# Antibody Fv variants against the bacterial RNA-binding protein KhpA

Target, KhpA: MKEFVEYIIKSLVEHPEDVSVSESTGEKSIVLEIRVKESDIGLVVGRQGNTIMSVRRLVNAVGRKQGKTVRVSIIE

Starting Fv: VH: QITLKESGPTLVKPTQTLTLTCTVSGFTGKYYNDNWIRQPPGKALEWLGVIDWAGNTKYNAAFMSRLTITKDNSKNQVVLTMNNMDPVDTATYYCARQLLSPIESVLAYWGQGTLVTVSS VL: DIQMTQSPSSLSASVGDRVTITCKASQDILVIVAWYQQKPGKAPKLLIYDASQRYTGVPDRFSGSGYGTDFTFTISSLQPEDIATYFCQQNYETPFTFGQGTKLEIK

Computed backbone of the complex, before any changes:
Amino acid sequence: MKEFVEYIIKSLVEHPEDVSVSESTGEKSIVLEIRVKESDIGLVVGRQGNTIMSVRRLVNAVGRKQGKTVRVSIIE
Amino acid sequence: QITLKESGPTLVKPTQTLTLTCTVSGFTGKYYNDNWIRQPPGKALEWLGVIDWAGNTKYNAAFMSRLTITKDNSKNQVVLTMNNMDPVDTATYYCARQLLSPIESVLAYWGQGTLVTVSS
Amino acid sequence: DIQMTQSPSSLSASVGDRVTITCKASQDILVIVAWYQQKPGKAPKLLIYDASQRYTGVPDRFSGSGYGTDFTFTISSLQPEDIATYFCQQNYETPFTFGQGTKLEIK
Repeated sequence: MKEFVEYIIKSLVEHPEDVSVSESTGEKSIVLEIRVKESDIGLVVGRQGNTIMSVRRLVNAVGRKQGKTVRVSIIE
Repeated sequence: QITLKESGPTLVKPTQTLTLTCTVSGFTGKYYNDNWIRQPPGKALEWLGVIDWAGNTKYNAAFMSRLTITKDNSKNQVVLTMNNMDPVDTATYYCARQLLSPIESVLAYWGQGTLVTVSS
Repeated sequence: DIQMTQSPSSLSASVGDRVTITCKASQDILVIVAWYQQKPGKAPKLLIYDASQRYTGVPDRFSGSGYGTDFTFTISSLQPEDIATYFCQQNYETPFTFGQGTKLEIK
């Protein structure tokens, strides 16, 4: 899951070399933490947060097949 | 700590325009949505619209013909303007902030609300 | 628009009781639901987000569950300070919509 999100985020930003995604998996949840260059955070968020919320919807649909919820955070 | 406070008139007459100001103070992230939400007495909350950090807006279609949300970043203020008020618009009006970074995409920060009564 | 149908509309329980409130979405919203507490004359207070996640500082007695269309909010052991109206909210798509609320009283 982290590789998929990392690929998407690298495609959205101006500095893909500064992108990293960490994944922590628990019993009932997956936590994804996205790190990007500060100047790129707006590109990941999108208007009204619609870009990051679309990512969140996709990973939650995937997580459901594993019986888990997925939390997505952008770390500044 | 983020604090939101609504201010403006508490009584307006039918057909008048309502203007409410939400003043935001405290330390916040750079990426957020500021929402206006109202609650008629004894009824469910109704989402009116949102303005993001860059000034982009989206409105509930039920209100969009008479609703405008603007912001003044220099004063940390978000302004609701609602035209042609009617007694059915009597409600407590709230502003609420949703942080988009580091994120939880939920309405975690609410103002205290202001009751606006629309009557002659 | 996504309709959020909440039940019951009111509920009376004793201190220490387990309280359960349900919310049904008119379409699949994954886990993108929040639960709020609202006391008279006060703004809503966020308790649960993403169906099951407690917001910062929320006591452990508050919990949530569900996926898709059917969501449950539970107070495991009712306390006197829990007298309030509780409601759900979908944050899946605009316009964001709210349940009509459940008024909780202590008998």

Nothing here was measured; every structure and every effect on binding is a prediction.

## 1. Variant at H:K58

The edit K to G at position H:58 left predicted binding unaltered (H: and L: mark the sequentially numbered heavy and light chains; target residues have no prefix). This CDR-H2 lysine only grazed Q48, as did glycine, so its side chain seemed dispensable. The start remained the working design.

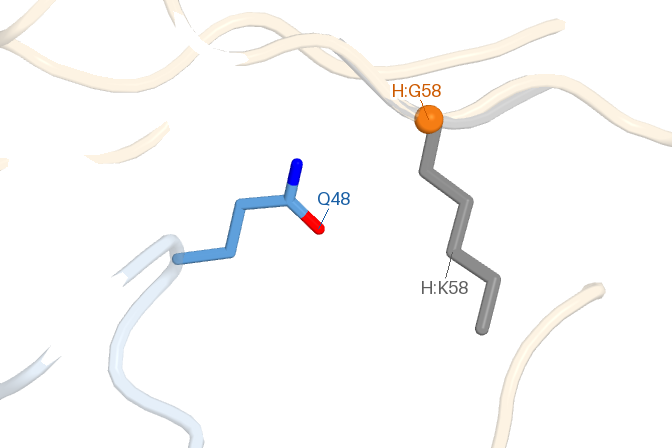
K to G at position H:58, with the old residue gray, the new one orange and target Q48 blue. Here and below, any dashes link polar atoms that lie close in one sampled model; only those that persist from model to model count as bonds in the text.

## 2. Variant at L:Y92

With Y to W at position L:92, modelled binding resembled that of the working design. Either ring in CDR-L3 lay against R57, and the hydrogen bond to that arginine, made by the binder's backbone, survived. Tyrosine stayed.

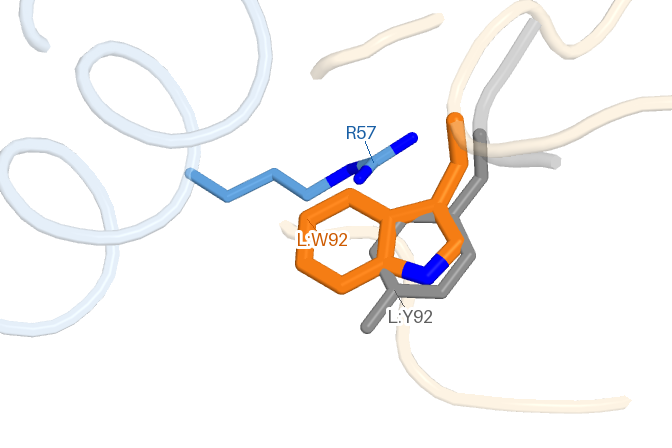
Y to W at position L:92, beside target R57.

## 3. Variant at H:L100 and L:L30

Together, L to I at position H:100 and L to E at position L:30 made the Fv no more or less sticky in the prediction. In CDR-H3, isoleucine kept leucine's contacts with V45 and G49 but not Q48. In CDR-L1, glutamate gave up the packing against R57. A new hydrogen bond from H:D52 to Q48 may have offset the losses. Neither edit was kept.

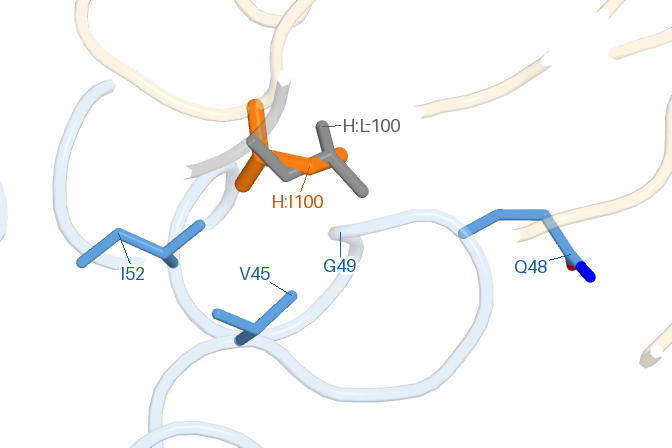
L to I at position H:100, with target V45, Q48, G49 and I52.

## 4. Variant at H:T57 and H:E104

The variant combining T to S at position H:57 with E to K at position H:104 was predicted to bind about as well. Position H:57 lost its backbone hydrogen bond to Q48, and the charge reversal in CDR-H3 broke the salt bridge to R71, leaving lysine brushing R56. New contacts, including H:I103 against M53 and a hydrogen bond from H:S105 to R56, perhaps compensated. The working design stood.

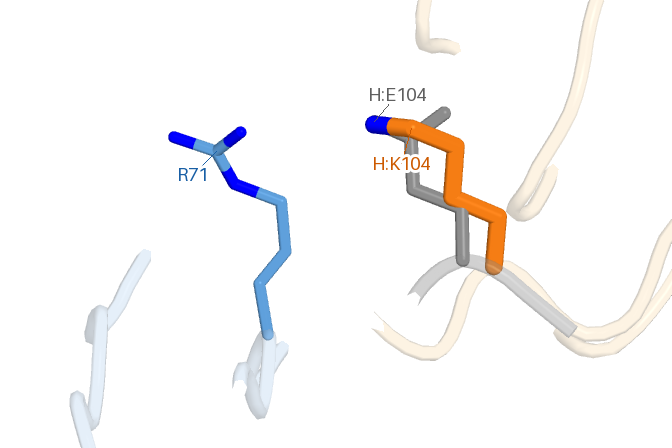
E to K at position H:104, with target R71.

## 5. Variant at L:Y49

With Y to W at position L:49 in place, computed binding was about the same. This framework residue rested on R71 either way, suggesting that tyrosine already offered the arginine enough aromatic surface. The edit was dropped.

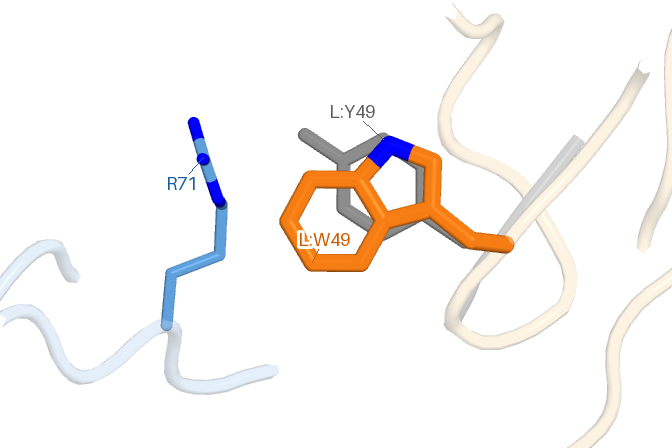
Y to W at position L:49, beside target R71.

## 6. Variant at H:D52

The predicted affinity with D to E at position H:52 trailed that of the working design. The CDR-H2 aspartate had packed against Q48 and hydrogen-bonded to its backbone. Glutamate only skimmed R47 and Q48, while H:N33 and H:V50 also lost their hold on Q48. The charge was unchanged, so the extra methylene probably disturbed a closely fitted polar site. Aspartate stayed.

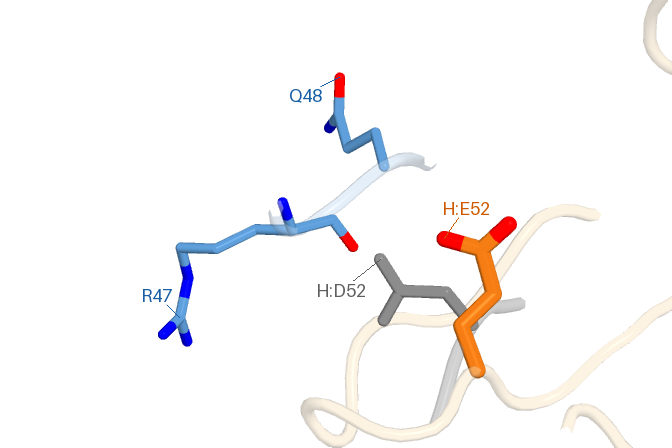
D to E at position H:52, with target R47 and Q48.

## 7. Variant at H:S101 and H:E104

Pairing S to A at position H:101 with E to T at position H:104 produced tighter predicted binding, and both entered the working design. Serine's hydrogen bond to E76 and glutamate's salt bridge to R71 disappeared. Alanine lightly touched I41 and V45, threonine did the same at I52, M53 and R56, and L:Y67 gained a hydrogen bond to R64.

These contacts hardly explain the gain. Less polar side chains may be cheaper to bury against this partly hydrophobic surface, but neither edit can be credited alone.

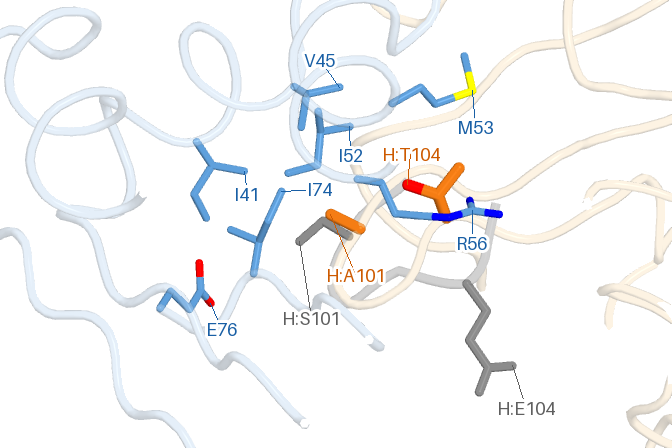
S to A at position H:101 and E to T at position H:104, with target I41, V45, I52, M53, R56, I74 and E76.

## 8. Variant at H:P102

Modelled binding with P to S at position H:102 surpassed that of the working design, and the edit was carried forward. Proline had made a main-chain hydrogen bond with I74, on a target strand. That bond passed to H:A101, while the backbones of H:S102 and H:L100 both engaged R56. Removing the proline ring plausibly let CDR-H3 settle into a better backbone arrangement.

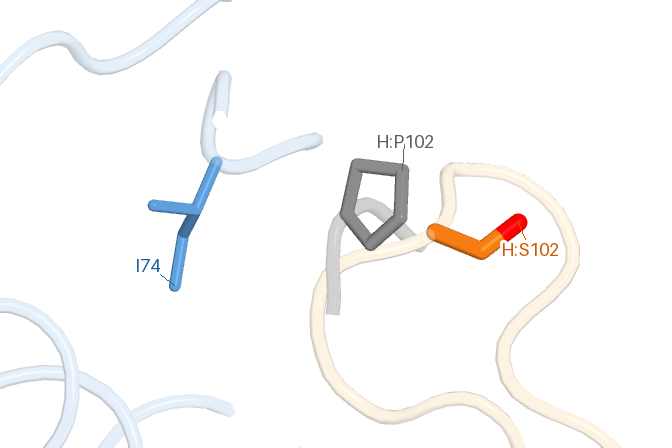
P to S at position H:102, with target I74.

## 9. Variant at H:K58

On this updated background, K to G at position H:58 left the Fv's expected grip on the target unchanged. Both residues again made only glancing contact with Q48, and a backbone hydrogen bond to Q48 moved from H:N56 to H:T57. Lysine was retained.

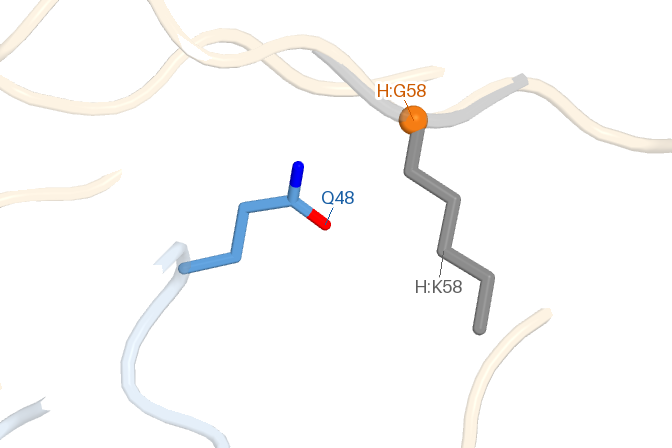
K to G at position H:58, near target Q48.

## 10. Variant at H:N33

The variant with N to F at position H:33 was predicted to bind far worse and was set aside. The CDR-H1 asparagine had hydrogen-bonded to the Q48 backbone. Phenylalanine lay against Q48 and G49 but could not supply that bond. Its bulk seemed to displace neighbours too, since H:Y31 came away from G42 and V45, and H:D52 stopped packing against Q48.

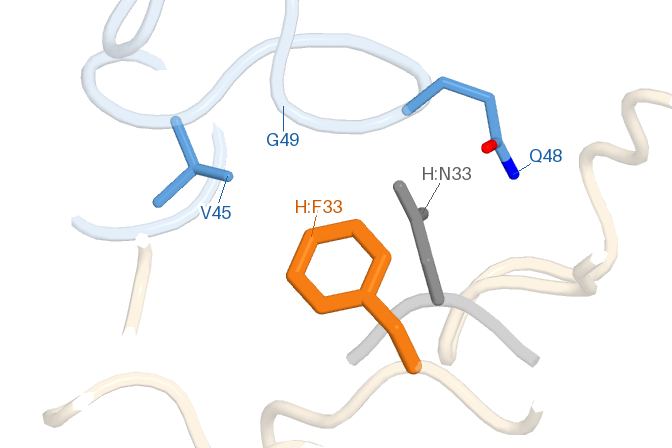
N to F at position H:33, with target V45, Q48 and G49.

## 11. Variant at H:N33

With N to E at position H:33, computed binding was weaker than for the working design. Glutamate still contacted Q48 but lost the bond to its backbone. A carboxylate cannot donate a hydrogen bond as the amide can, which may account for the cost. Asparagine stayed.

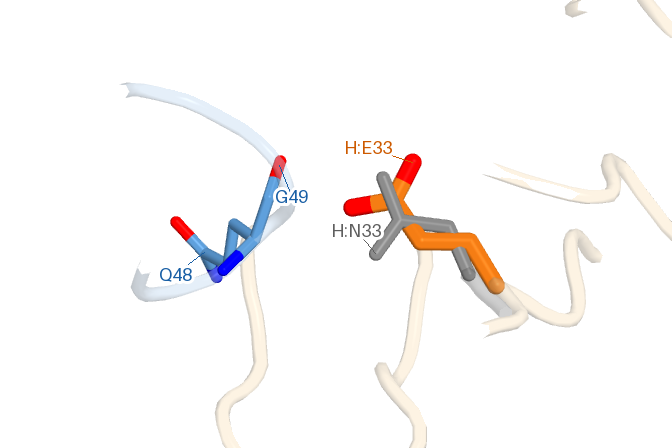
N to E at position H:33, with target Q48 and G49.

## 12. Variant at H:D52

The affinity expected from D to H at position H:52 fell below the working design's, so aspartate was kept. Histidine stayed against Q48 without the backbone hydrogen bond, and H:N56 let go of R47 and Q48. Although H:W53 gained contacts with G42 and G46, the result echoed glutamate's: this site apparently depended on aspartate's short reach and bonding geometry.

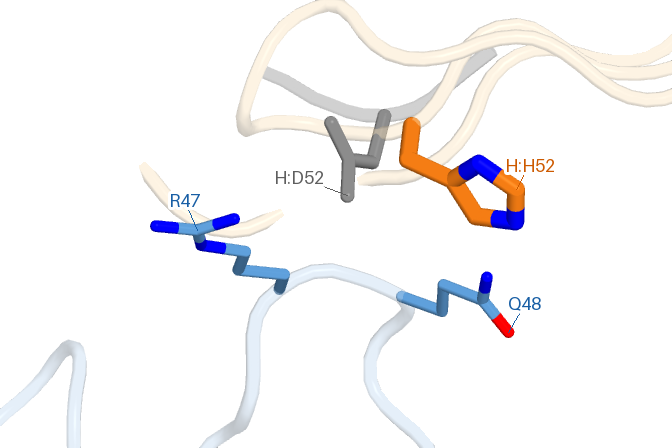
D to H at position H:52, with target R47 and Q48.

## 13. Variant at L:I32

The edit I to F at position L:32 produced tighter modelled binding and joined the working design. Isoleucine in this CDR-L1 position had reached only R57, whereas phenylalanine spread across M53, R56, R57 and N60 on a target helix. A broad aromatic face suits methionine and the flat guanidinium groups of arginines, which probably outweighed the lost hydrogen bond from H:S105 to R56.

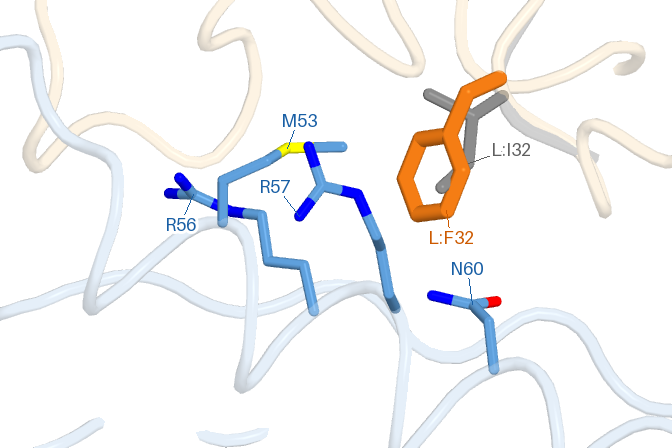
I to F at position L:32, with target M53, R56, R57 and N60.

## 14. Variant at L:F32

Predicted binding with F to E at position L:32 trailed that of the working design. Glutamate formed a salt bridge with R57 but abandoned M53, R56 and N60, and the hydrogen bonds from L:Y49 to R71 and L:Y67 to N60 went too. Covering this helix seemed worth more than matching its charge, and phenylalanine stayed.

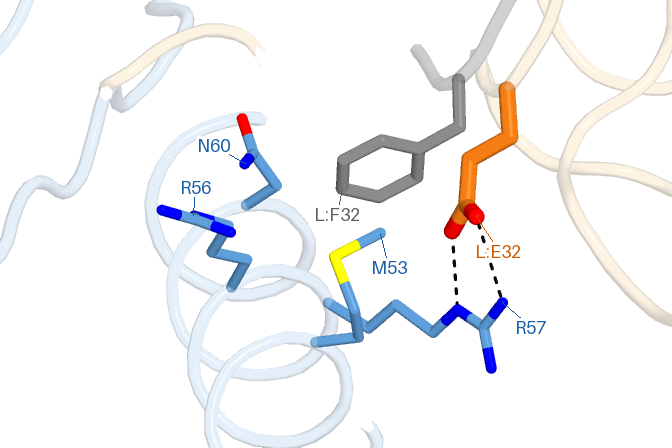
F to E at position L:32, with target M53, R56, R57 and N60.

## 15. Variant at H:A101

In the model, A to L at position H:101 rendered the Fv neither more nor less sticky. Leucine preserved the main-chain bond with I74 and the contact with E76, and also reached I41. However, H:L100 lost its contact with Q48 and its bond to R56, possibly cancelling the benefit. Alanine was retained.

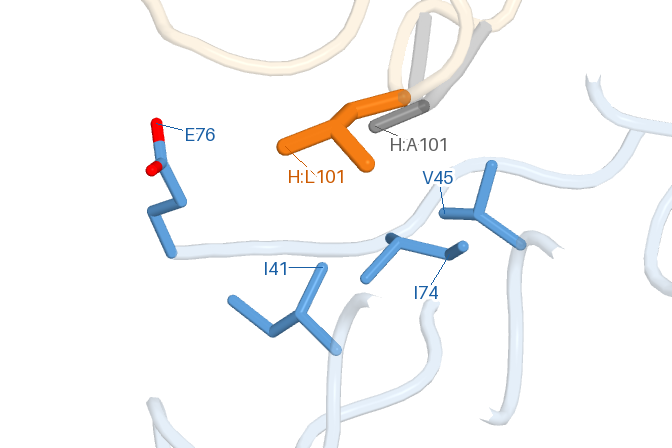
A to L at position H:101, with target I41, V45, I74 and E76.

## 16. Variant at H:N33

The variant with N to Y at position H:33 bound far worse in the prediction and was not adopted. Tyrosine pressed against Q48 and G49, exchanging the bond to the Q48 backbone for one to that of G49. As with phenylalanine, H:Y31 lost G42 and V45, suggesting that a ring here was too large even when it could hydrogen-bond.

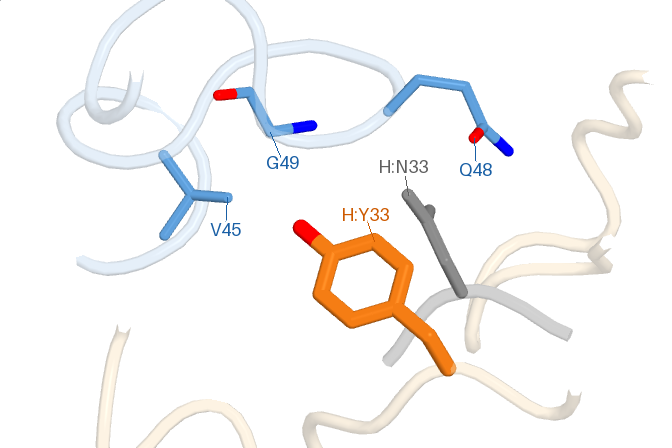
N to Y at position H:33, with target V45, Q48 and G49.

## 17. Variant at H:Y31

The computed affinity with Y to F at position H:31 roughly equalled the working design's. Both rings in CDR-H1 covered I41, G42 and V45 on a target helix, so the hydroxyl appeared to add little. Tyrosine stayed.

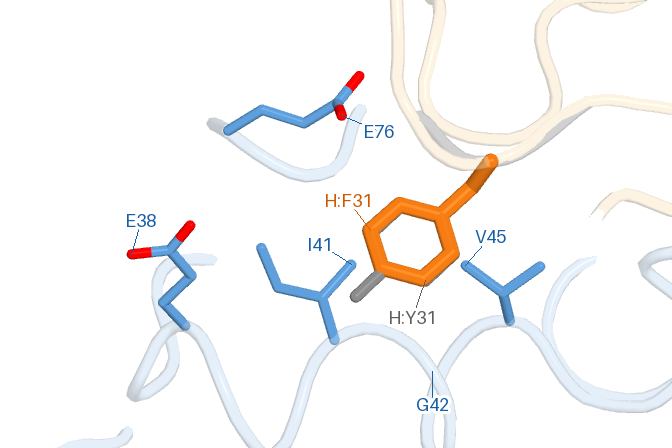
Y to F at position H:31, with target E38, I41, G42, V45 and E76.

## The final design and what KhpA asks of a binder

The best design overall was variant 13, carrying H:A101, H:S102, H:T104 and L:F32. It was predicted to bind far better than the start.

Final Fv: VH: QITLKESGPTLVKPTQTLTLTCTVSGFTGKYYNDNWIRQPPGKALEWLGVIDWAGNTKYNAAFMSRLTITKDNSKNQVVLTMNNMDPVDTATYYCARQLLASITSVLAYWGQGTLVTVSS VL: DIQMTQSPSSLSASVGDRVTITCKASQDILVFVAWYQQKPGKAPKLLIYDASQRYTGVPDRFSGSGYGTDFTFTISSLQPEDIATYFCQQNYETPFTFGQGTKLEIK

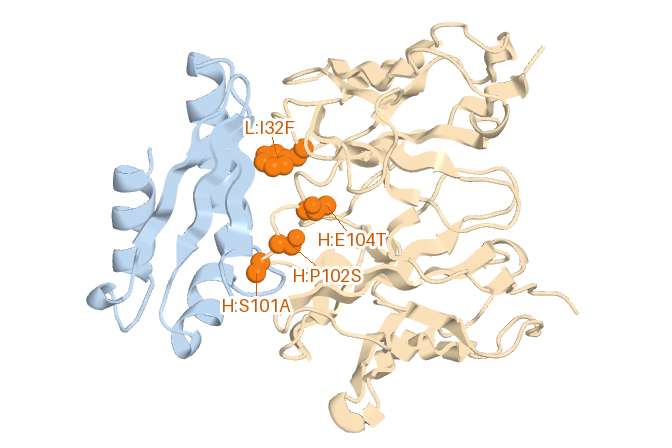
The final complex, with the target pale blue, the binder pale orange and side chains that differ from the start as orange spheres.

At the target's Q48 loop, the predictions favored short polar side chains, H:N33 and H:D52, that hydrogen-bond to its backbone. On the helices they favored aromatic coverage, above all L:F32 across M53, R56, R57 and N60. Rings also sat at H:31 against I41, G42 and V45, at L:92 against R57 and at L:49 beside the strand residue R71, and the aromatic swaps tried there made little difference.

In CDR-H3 they favored an aliphatic residue at H:100 against V45, alanine and threonine together at H:101 and H:104, and serine over proline at H:102, with the main chain bonding to I74 and R56. They argued against larger side chains at H:33 or H:52, especially rings at H:33, and against trading the broad packing of L:F32 for a salt bridge, however inviting the target's arginines look.